The target is an SCP domain-containing protein from Deinococcus, possibly just one domain of it.

Target sequence: MTGMSTTRVLGAFALLLLGSASAQSLESQLLARLNDLRVAGVRCPTGTKAPAPRLNYSVTLASAAQQQALYMAATGRITHYGENGSTPKVRAASFGEHATSVTEIIFMGSPGPFERAVTWWLNSAVHCNVFTDARYASAGVSVLTGARGTAFVVVFSSNR

The starting design is an 85-residue helical minibinder: MELTPVQQELLDFMIEAYRAQNGGAPPTPEFLEQMREMVHEDEKGGNPGLIQLRQSMADLEDLPLTPEQRAAFDREFERLKNRLR

In silico complex, binder last:
């Protein structure tokens, strides 16, 4: 009567949905976070923003972002005007980006998660309107920690 | 969380800069708590509050402030910078 049931080997399914993203740079994680917000659509202080396409990563724009992040970390200044008064568009052009529209958002803060920069930008009308703008197609990111804080710079460009 | 008097003055500046960006509207309670945490944590840096002061001032860079509004922010910025040194 007692069929000793064959012990079935239940495979160990401790499926480890291990965050394969554990190898991603902080810059890549921040860009992914901004892209999640763009695709979902957000409420900026000026009103609701419709979903926008994901930004493509750009090495050229990342180089421009790094130049500004280094300037901010070295000087403690927080501004869109960099070395010799350069603008985001001028810095991007120096690395070969000649899109019609180039702009940036910046943040500097104490050590901590990049989510503080994201929340700051979401609550700032100027910054929220920039990173949600569907006219931008590409971005580059730099995050640089110096003695006076962590500089976060994101540079955006249009398709043309 | 406790802020020192100068830290509270810094937070007040950050709130006024925020209102200027938002048609006079105050920060949400959640964002205000983040601002308070930033001000409190900056005490650990050795030049307390200057990062947050400069960040808030930078946020005004693109606003179409009147000359009177800009002068008022410039005056308060300099006052706080001297207190935070």
């Amino acid at each position: 009567m007692t069929g000793m049931s064959t012990t079935r080997v239940l495979g160990a399914f401790a499926l480890l949905l291990l965050g394969s993203a554990s190898a991603q740079s902080l810059e890549s994680q921040l860009l992914a976070r901004l892209n999640d917000l763009r695709v979902a659509g957000v409420r900026c202080p000026t009103g609701t923003k419709a979903p926008a396409p994901r930004l493509n990563y750009s090495v050229t724009l990342a180089s421009a972002a790094q130049q500004q992040a280094l300037y901010m970390a070295a000087t403690g200044r927080i501004t869109h005007y960099g070395e010799n008064g350069s603008t985001p568009k001028v810095r991007a052009a120096s690395f070969g980006e000649h899109a019609t529209s180039v702009t940036e958002i910046i943040f500097m803060g104490s050590p901590g998660p990049f989510e503080r920069a994201v929340t700051w930008w979401l609550n700032s009308a100027v910054h929220c309107n920039v990173f949600t703008d569907a006219r931008y197609a590409s971005a580059g990111v730099s995050v640089l920690t110096g003695a006076r804080g962590t500089a976060f710079v994101v540079v955006f460009s249009s398709n043309r | 969380m406790e802020l020192t008097p100068v830290q509270q003055e810094l937070l007040d500046f950050m709130i006024e800069a925020y209102r200027a960006q938002n048609g006079g509207a105050p920060p949400t309670p959640e964002f205000l708590e983040q601002m308070r945490e930033m001000v409190h944590e900056d005490e650990k840096g050795g030049n307390p509050g200057l990062i947050q002061l400069r960040q808030s001032m930078a946020d005004l860079e693109d606003l179409p402030l009147t000359p009177e509004q800009r002068a008022a922010f410039d005056r308060e910025f300099e006052r706080l910078k001297n207190r935070l040194r």

The site spans a helical stretch of the target from R116 to H127, a strand carrying I106, F107 and M108, and loops bearing P45 and I78 through Y81. All structures here are computer models, and the binding outcomes are predicted from them rather than measured. Each mutant is built on, and compared with, the best design so far, called the template.

The first mutant combines Q21E, Q34E and K81E. Binder Q21 in helix 1 hydrogen-bonds to target S124, Q34 in helix 2 rests against target T119, and K81 in helix 4 has no steady contact. Does it hold the target more tightly?

Prediction: Seemingly yes, and it becomes the template. E21 keeps the hydrogen bond and also packs against S124, while E34 forms a salt bridge with target R116. That charge pairing may help, though no change is tested alone.

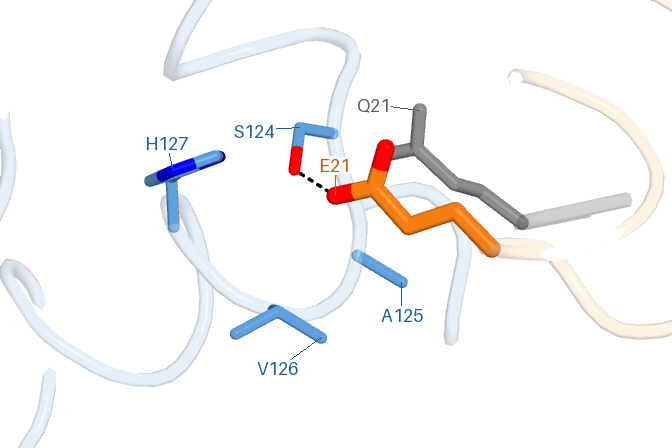
Q21E beside target S124, A125, V126 and H127, with the old side chain gray, the new one orange and the target blue. Each close-up shows one of several predicted models, with close polar atoms joined by dashes; the text counts only contacts that most of the models share.

Binder M14 in helix 1 lies against target W120, and F31 in helix 2 covers target T119, W120 and N123. Would one expect weaker binding with M14I and F31M?

Prediction: Yes, much weaker. I14 only grazes W120, and M31 loses T119. A shorter, branched side chain and the loss of a broad ring probably leave this patch poorly covered.

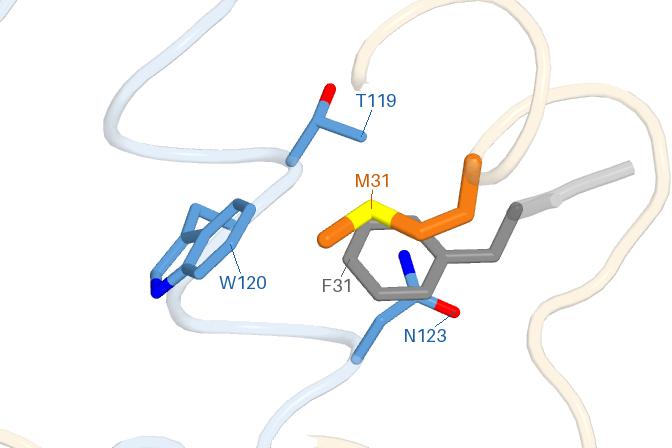
F31M with target T119, W120 and N123.

Binder E21 bonds to target S124, while Q55 in helix 3 packs against target I78, F107 and W120 and hydrogen-bonds to the M108 backbone. Are E21Q and Q55Y a help, a hindrance or neither?

Prediction: A large hindrance. Q21 scarcely reaches S124. Y55 keeps the packing but bonds to the backbone of target I106 instead, and binder D59 loses its packing against target H127. The ring may be too bulky here.

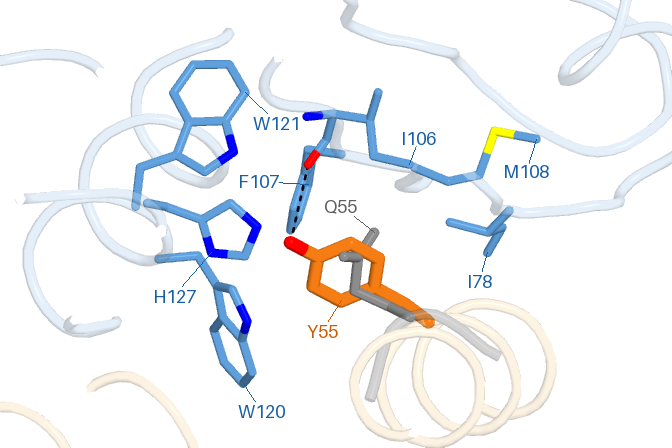
Q55Y among target I78, I106, F107, M108 and W120.

Binder D42 and G45, in helix 2, have no steady target contact in the template. How does binding shift, if at all, with D42S and G45N?

Prediction: It shifts upward, and this mutant becomes the template. Neither new residue makes a steady contact, so the interface offers no clear explanation.

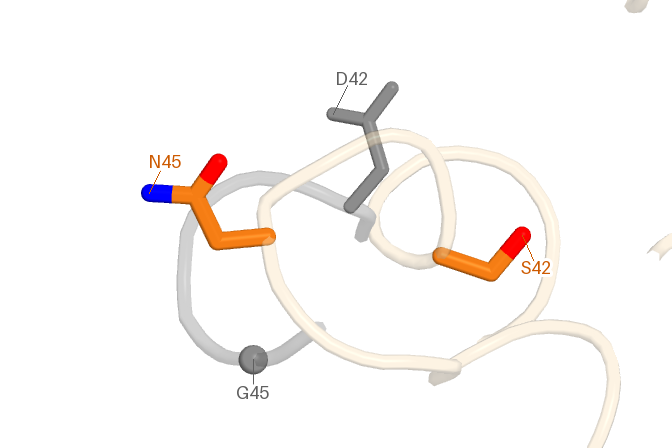
G45N and D42S, with the old binder laid onto the new pose and no target residue close enough to draw.

Binder E61 in helix 3 hydrogen-bonds to target T79 and the H80 backbone, and packs against T79 and Y81. E21 holds target S124. Does a mutant with E21N and E61L grip more tightly?

Prediction: Seemingly not; its grip loosens greatly. The model cannot place this binder reliably, so its contacts are unknown. Leucine cannot replace the glutamate's hydrogen bonds, and asparagine has less reach, so either could contribute.

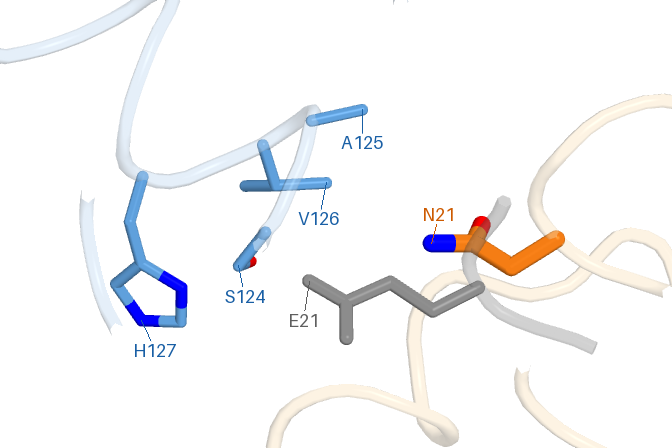
E21N near target S124, A125, V126 and H127.

Binder N22 in helix 1 bonds to the backbone of target A125, and E61 holds the target's T79–Y81 loop. Would one anticipate poorer binding with N22S and E61Y?

Prediction: Yes, poorer binding is anticipated. Neither new residue keeps a steady contact, and binder D62 loses its bond to target Y81, although E21 picks up the A125 backbone. Serine may be too short, and tyrosine a poor fit for the loop.

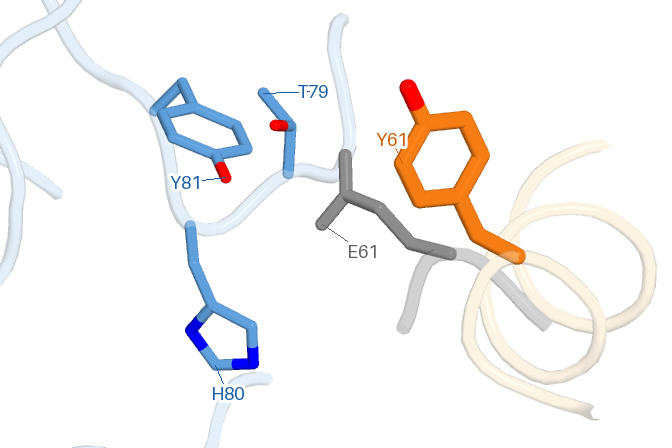
E61Y beside target T79, H80 and Y81.

Binder Y18 in helix 1 packs against target N123 and bonds to its backbone. N22 bonds to target A125, F31 covers target T119, W120 and N123, and S56 in helix 3 brushes W120. What is the verdict on Y18N, N22T, F31T and S56I?

Prediction: A large hindrance. N18 keeps the backbone bond and I56 packs against W120, but T22 loses its bond and T31 touches only N123. Binder E34 and M38 also let go of target R116. Losing the ring at 31 is a plausible cause among several.

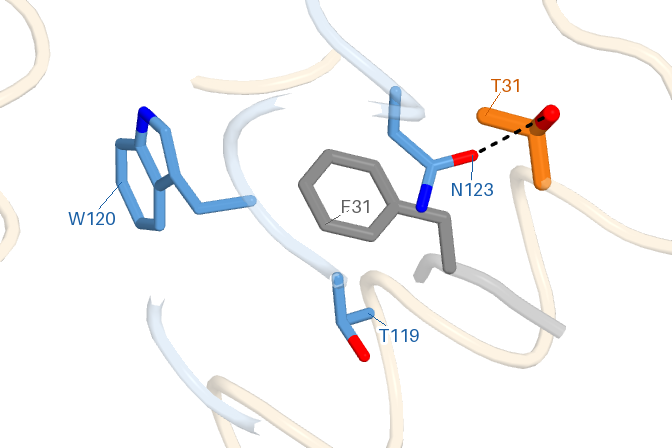
F31T with target T119, W120 and N123.

Binder M14 touches target W120, E21 bonds to target S124, and D62, in a loop, bonds to target Y81. Which way, if any, does binding move with M14Y, E21K and D62N?

Prediction: Sharply downward. Y14 and N62 make no steady contact, K21 only skims the surface, and binder F31 comes off W120. Tyrosine may not fit where flexible methionine does, and lysine cannot accept a hydrogen bond as glutamate can.

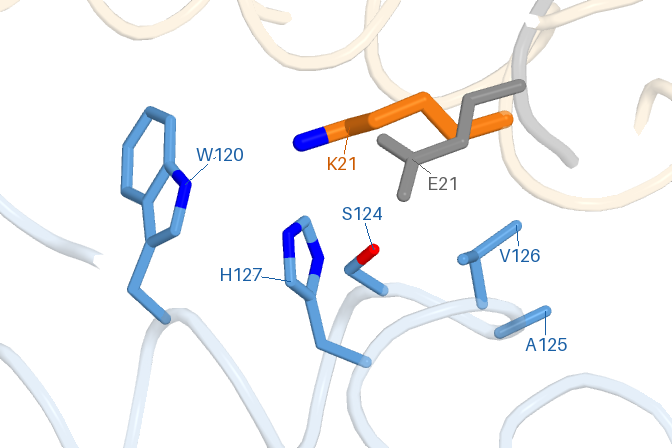
E21K near target W120, S124, A125 and V126.

Binder M38 in helix 2 lies against target R116 and W120, Q55 bonds to the target's M108 backbone, and E61 holds its T79–Y81 loop. Do M38Q, Q55M and E61W tighten the hold?

Prediction: Seemingly not; it loosens greatly. All three new residues still pack against the target, but the hydrogen bonds from 55 and 61 vanish. This suggests that packing cannot stand in for those polar contacts.

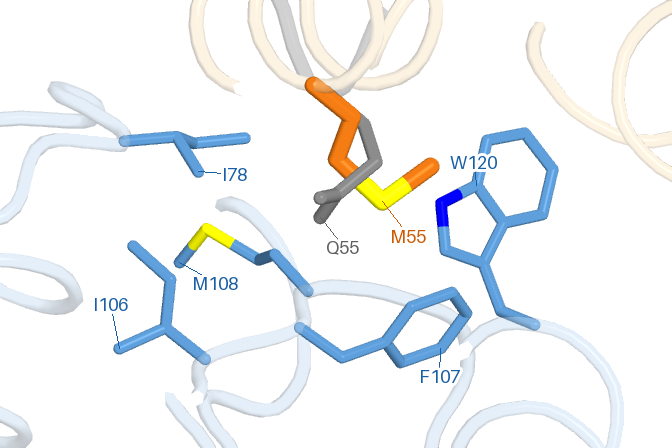
Q55M among target I78, I106, F107, M108 and W120.

Binder Y18 packs against and bonds to target N123, and R54 in helix 3 leans on target I78. H40 in helix 2 and P48 in a loop have no steady contact. Should Y18N, H40Y, P48G and R54Y weaken binding?

Prediction: No; better binding is expected, and this becomes the template. N18 keeps the N123 backbone bond, Y54 packs against I78, and Y40 and G48 make no steady contact. Binder N22 gains target P45 and the N123 backbone, while D59 now packs against target W120. The smaller residue at 18 may let N22 settle closer, and a ring may suit nonpolar I78. Since Y18N also appears in an earlier, much poorer mutant, it is evidently no guarantee.

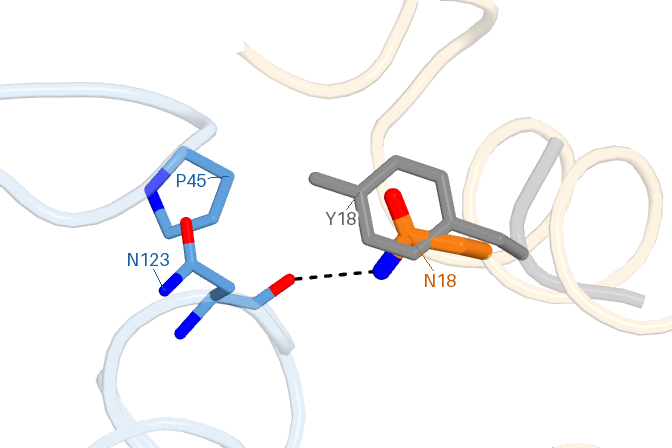
Y18N with target P45 and N123.

Binder E21 bonds to target S124, and M35 in helix 2 just brushes target W120. Do E21Q and M35L help, hinder or do neither?

Prediction: Neither, really, so the template stays. Q21 keeps S124 and adds backbone bonds to target A125 and V126, and L35 packs against W120, without a predicted gain. Glutamine's acceptability here points toward Q55Y as the trouble in the earlier pairing, though the template has since changed.

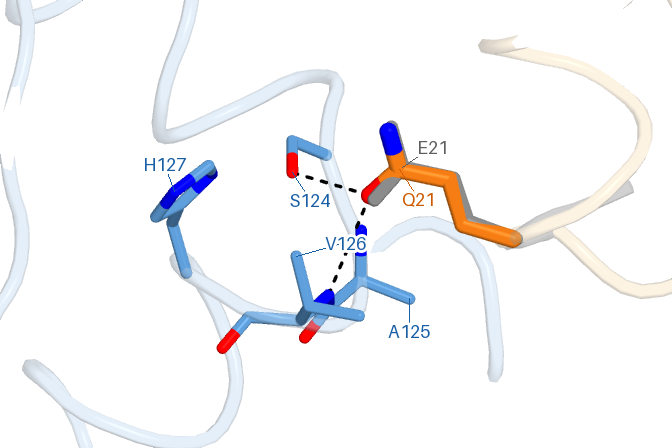
E21Q beside target S124, A125, V126 and H127.

Binder N18 bonds to the target's N123 backbone, Y54 rests on target I78, and E61 holds the T79–Y81 loop. How does binding respond to N18F, Y54F and E61I?

Prediction: It falls steeply, and no trustworthy pose emerges. All three changes remove hydrogen-bonding groups. The recurring losses when E61 is replaced make it a suspect, but not a proven one.

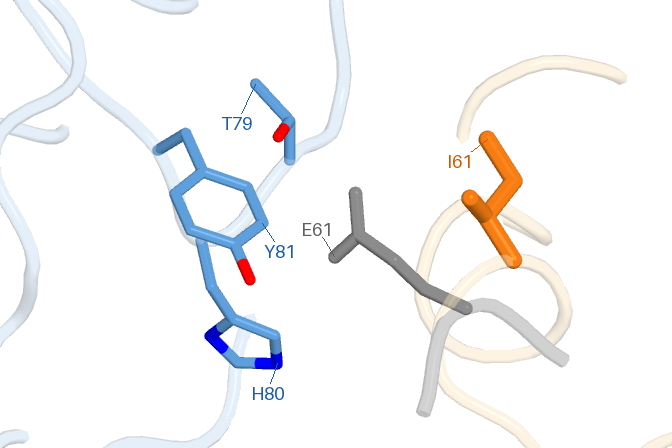
E61I near target T79, H80 and Y81.

Binder M35 grazes target W120, while Q52 in helix 3 and N82 in helix 4 have no steady contact. Does a mutant with M35L, Q52L and N82D hold on more tightly?

Prediction: Seemingly not; its grip stays similar. L35 again packs against W120, while L52 and D82 make no steady contact. Perhaps W120 is already well enough covered.

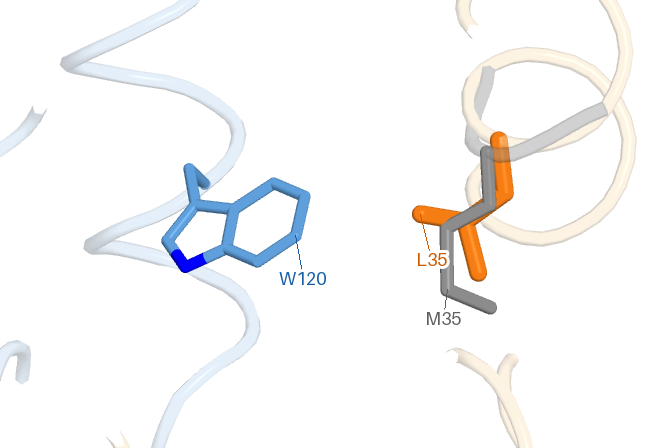
M35L beside target W120.

Binder M35 and S56 each touch target W120 only lightly. Would one anticipate weaker binding with M35L and S56A?

Prediction: No, comparable binding is anticipated. L35 packs against W120, and A56 remains at its fringe. The serine hydroxyl appears dispensable.

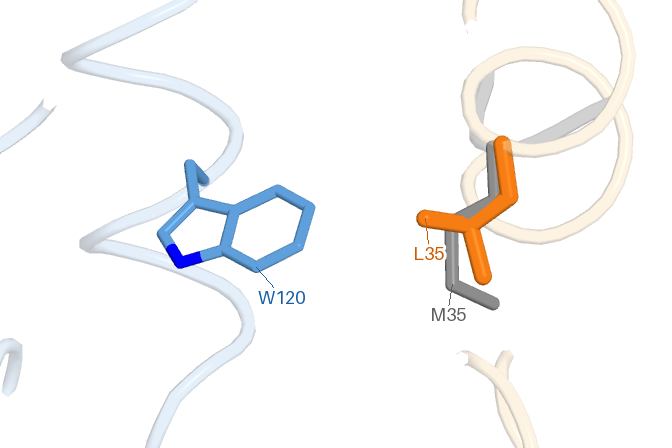
M35L against target W120.

Binder Q52 has no steady contact, and S56 brushes target W120. Are Q52L and S56A a help, a hindrance or neither?

Prediction: Neither, really. L52 finds no partner, A56 still just brushes W120, and binder D59 loses its packing there at no evident cost. Both changed positions seem peripheral.

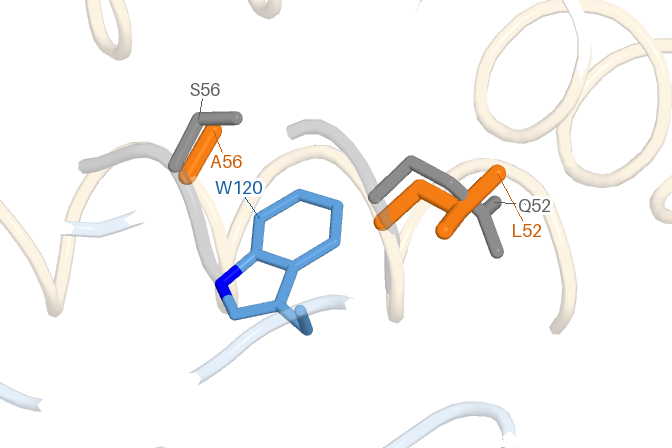
S56A and Q52L near target W120.

Binder N18 bonds to the target's N123 backbone, N22 bonds to the N123 and A125 backbones and touches target P45, and E61 holds the T79–Y81 loop. How does binding shift, if at all, with N18A, N22I and E61A?

Prediction: It shifts far downward, and the binder's placement is uncertain. None of the new side chains can hydrogen-bond, which probably releases anchors on both sides of the site.

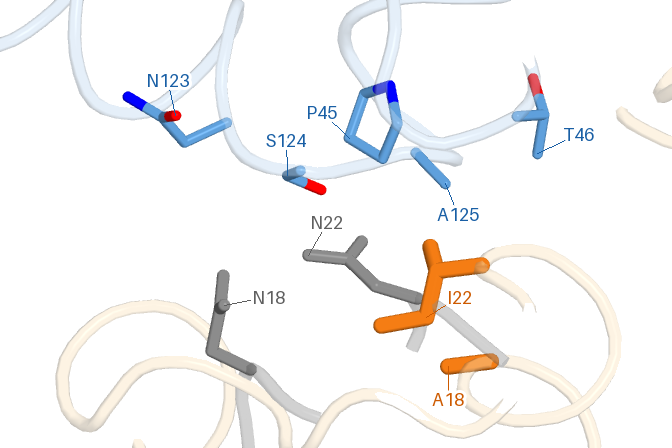
N22I and N18A near target P45, N123, S124 and A125.

The best design overall carries Q21E, Q34E, K81E, D42S, G45N, Y18N, H40Y, P48G and R54Y. It is predicted to bind far better than the start, with a confidently modelled interface in which binder N45 now hydrogen-bonds to target S110.

Final sequence: MELTPVQQELLDFMIEANRAENGGAPPTPEFLEEMREMVYESEKNGNGGLIQLYQSMADLEDLPLTPEQRAAFDREFERLENRLR

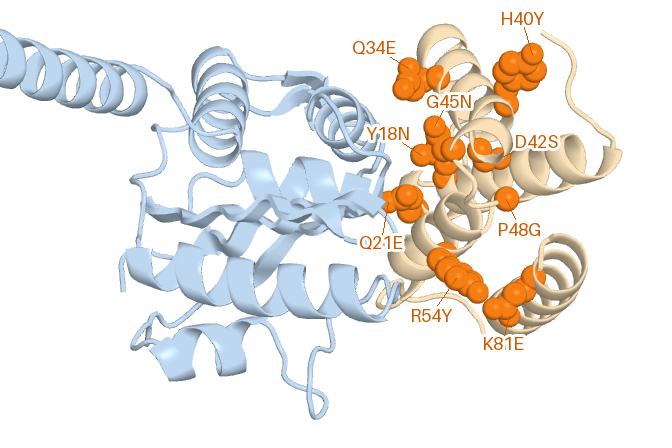
The final complex, with the target pale blue, the binder pale orange and side chains that differ from the start as orange spheres.

The predictions favor a nonpolar cover for target W120, made of binder M14, F31 and M38, with D59 hydrogen-bonding to it. Beside it, they favor glutamine at 55, which both packs and bonds to the target's M108 backbone, while binder I51, Y54 and A58 cover target M108 and I78.

Around this core they favor polar anchors: asparagines at binder 18 and 22 for the target's N123 and A125 backbones, glutamate or glutamine at 21 for S124, glutamates at 34 and 41 for R116, and glutamate at 61 for the T79–Y81 loop. Binder positions 35, 52, 56 and 82 tolerate the changes tried, without predicted benefit.

The predictions argue against shrinking F31, replacing M14, Q55 or E61, putting lysine at 21, or trading the polar anchors for nonpolar side chains. Because every mutant combines changes, these position-by-position preferences remain inferences.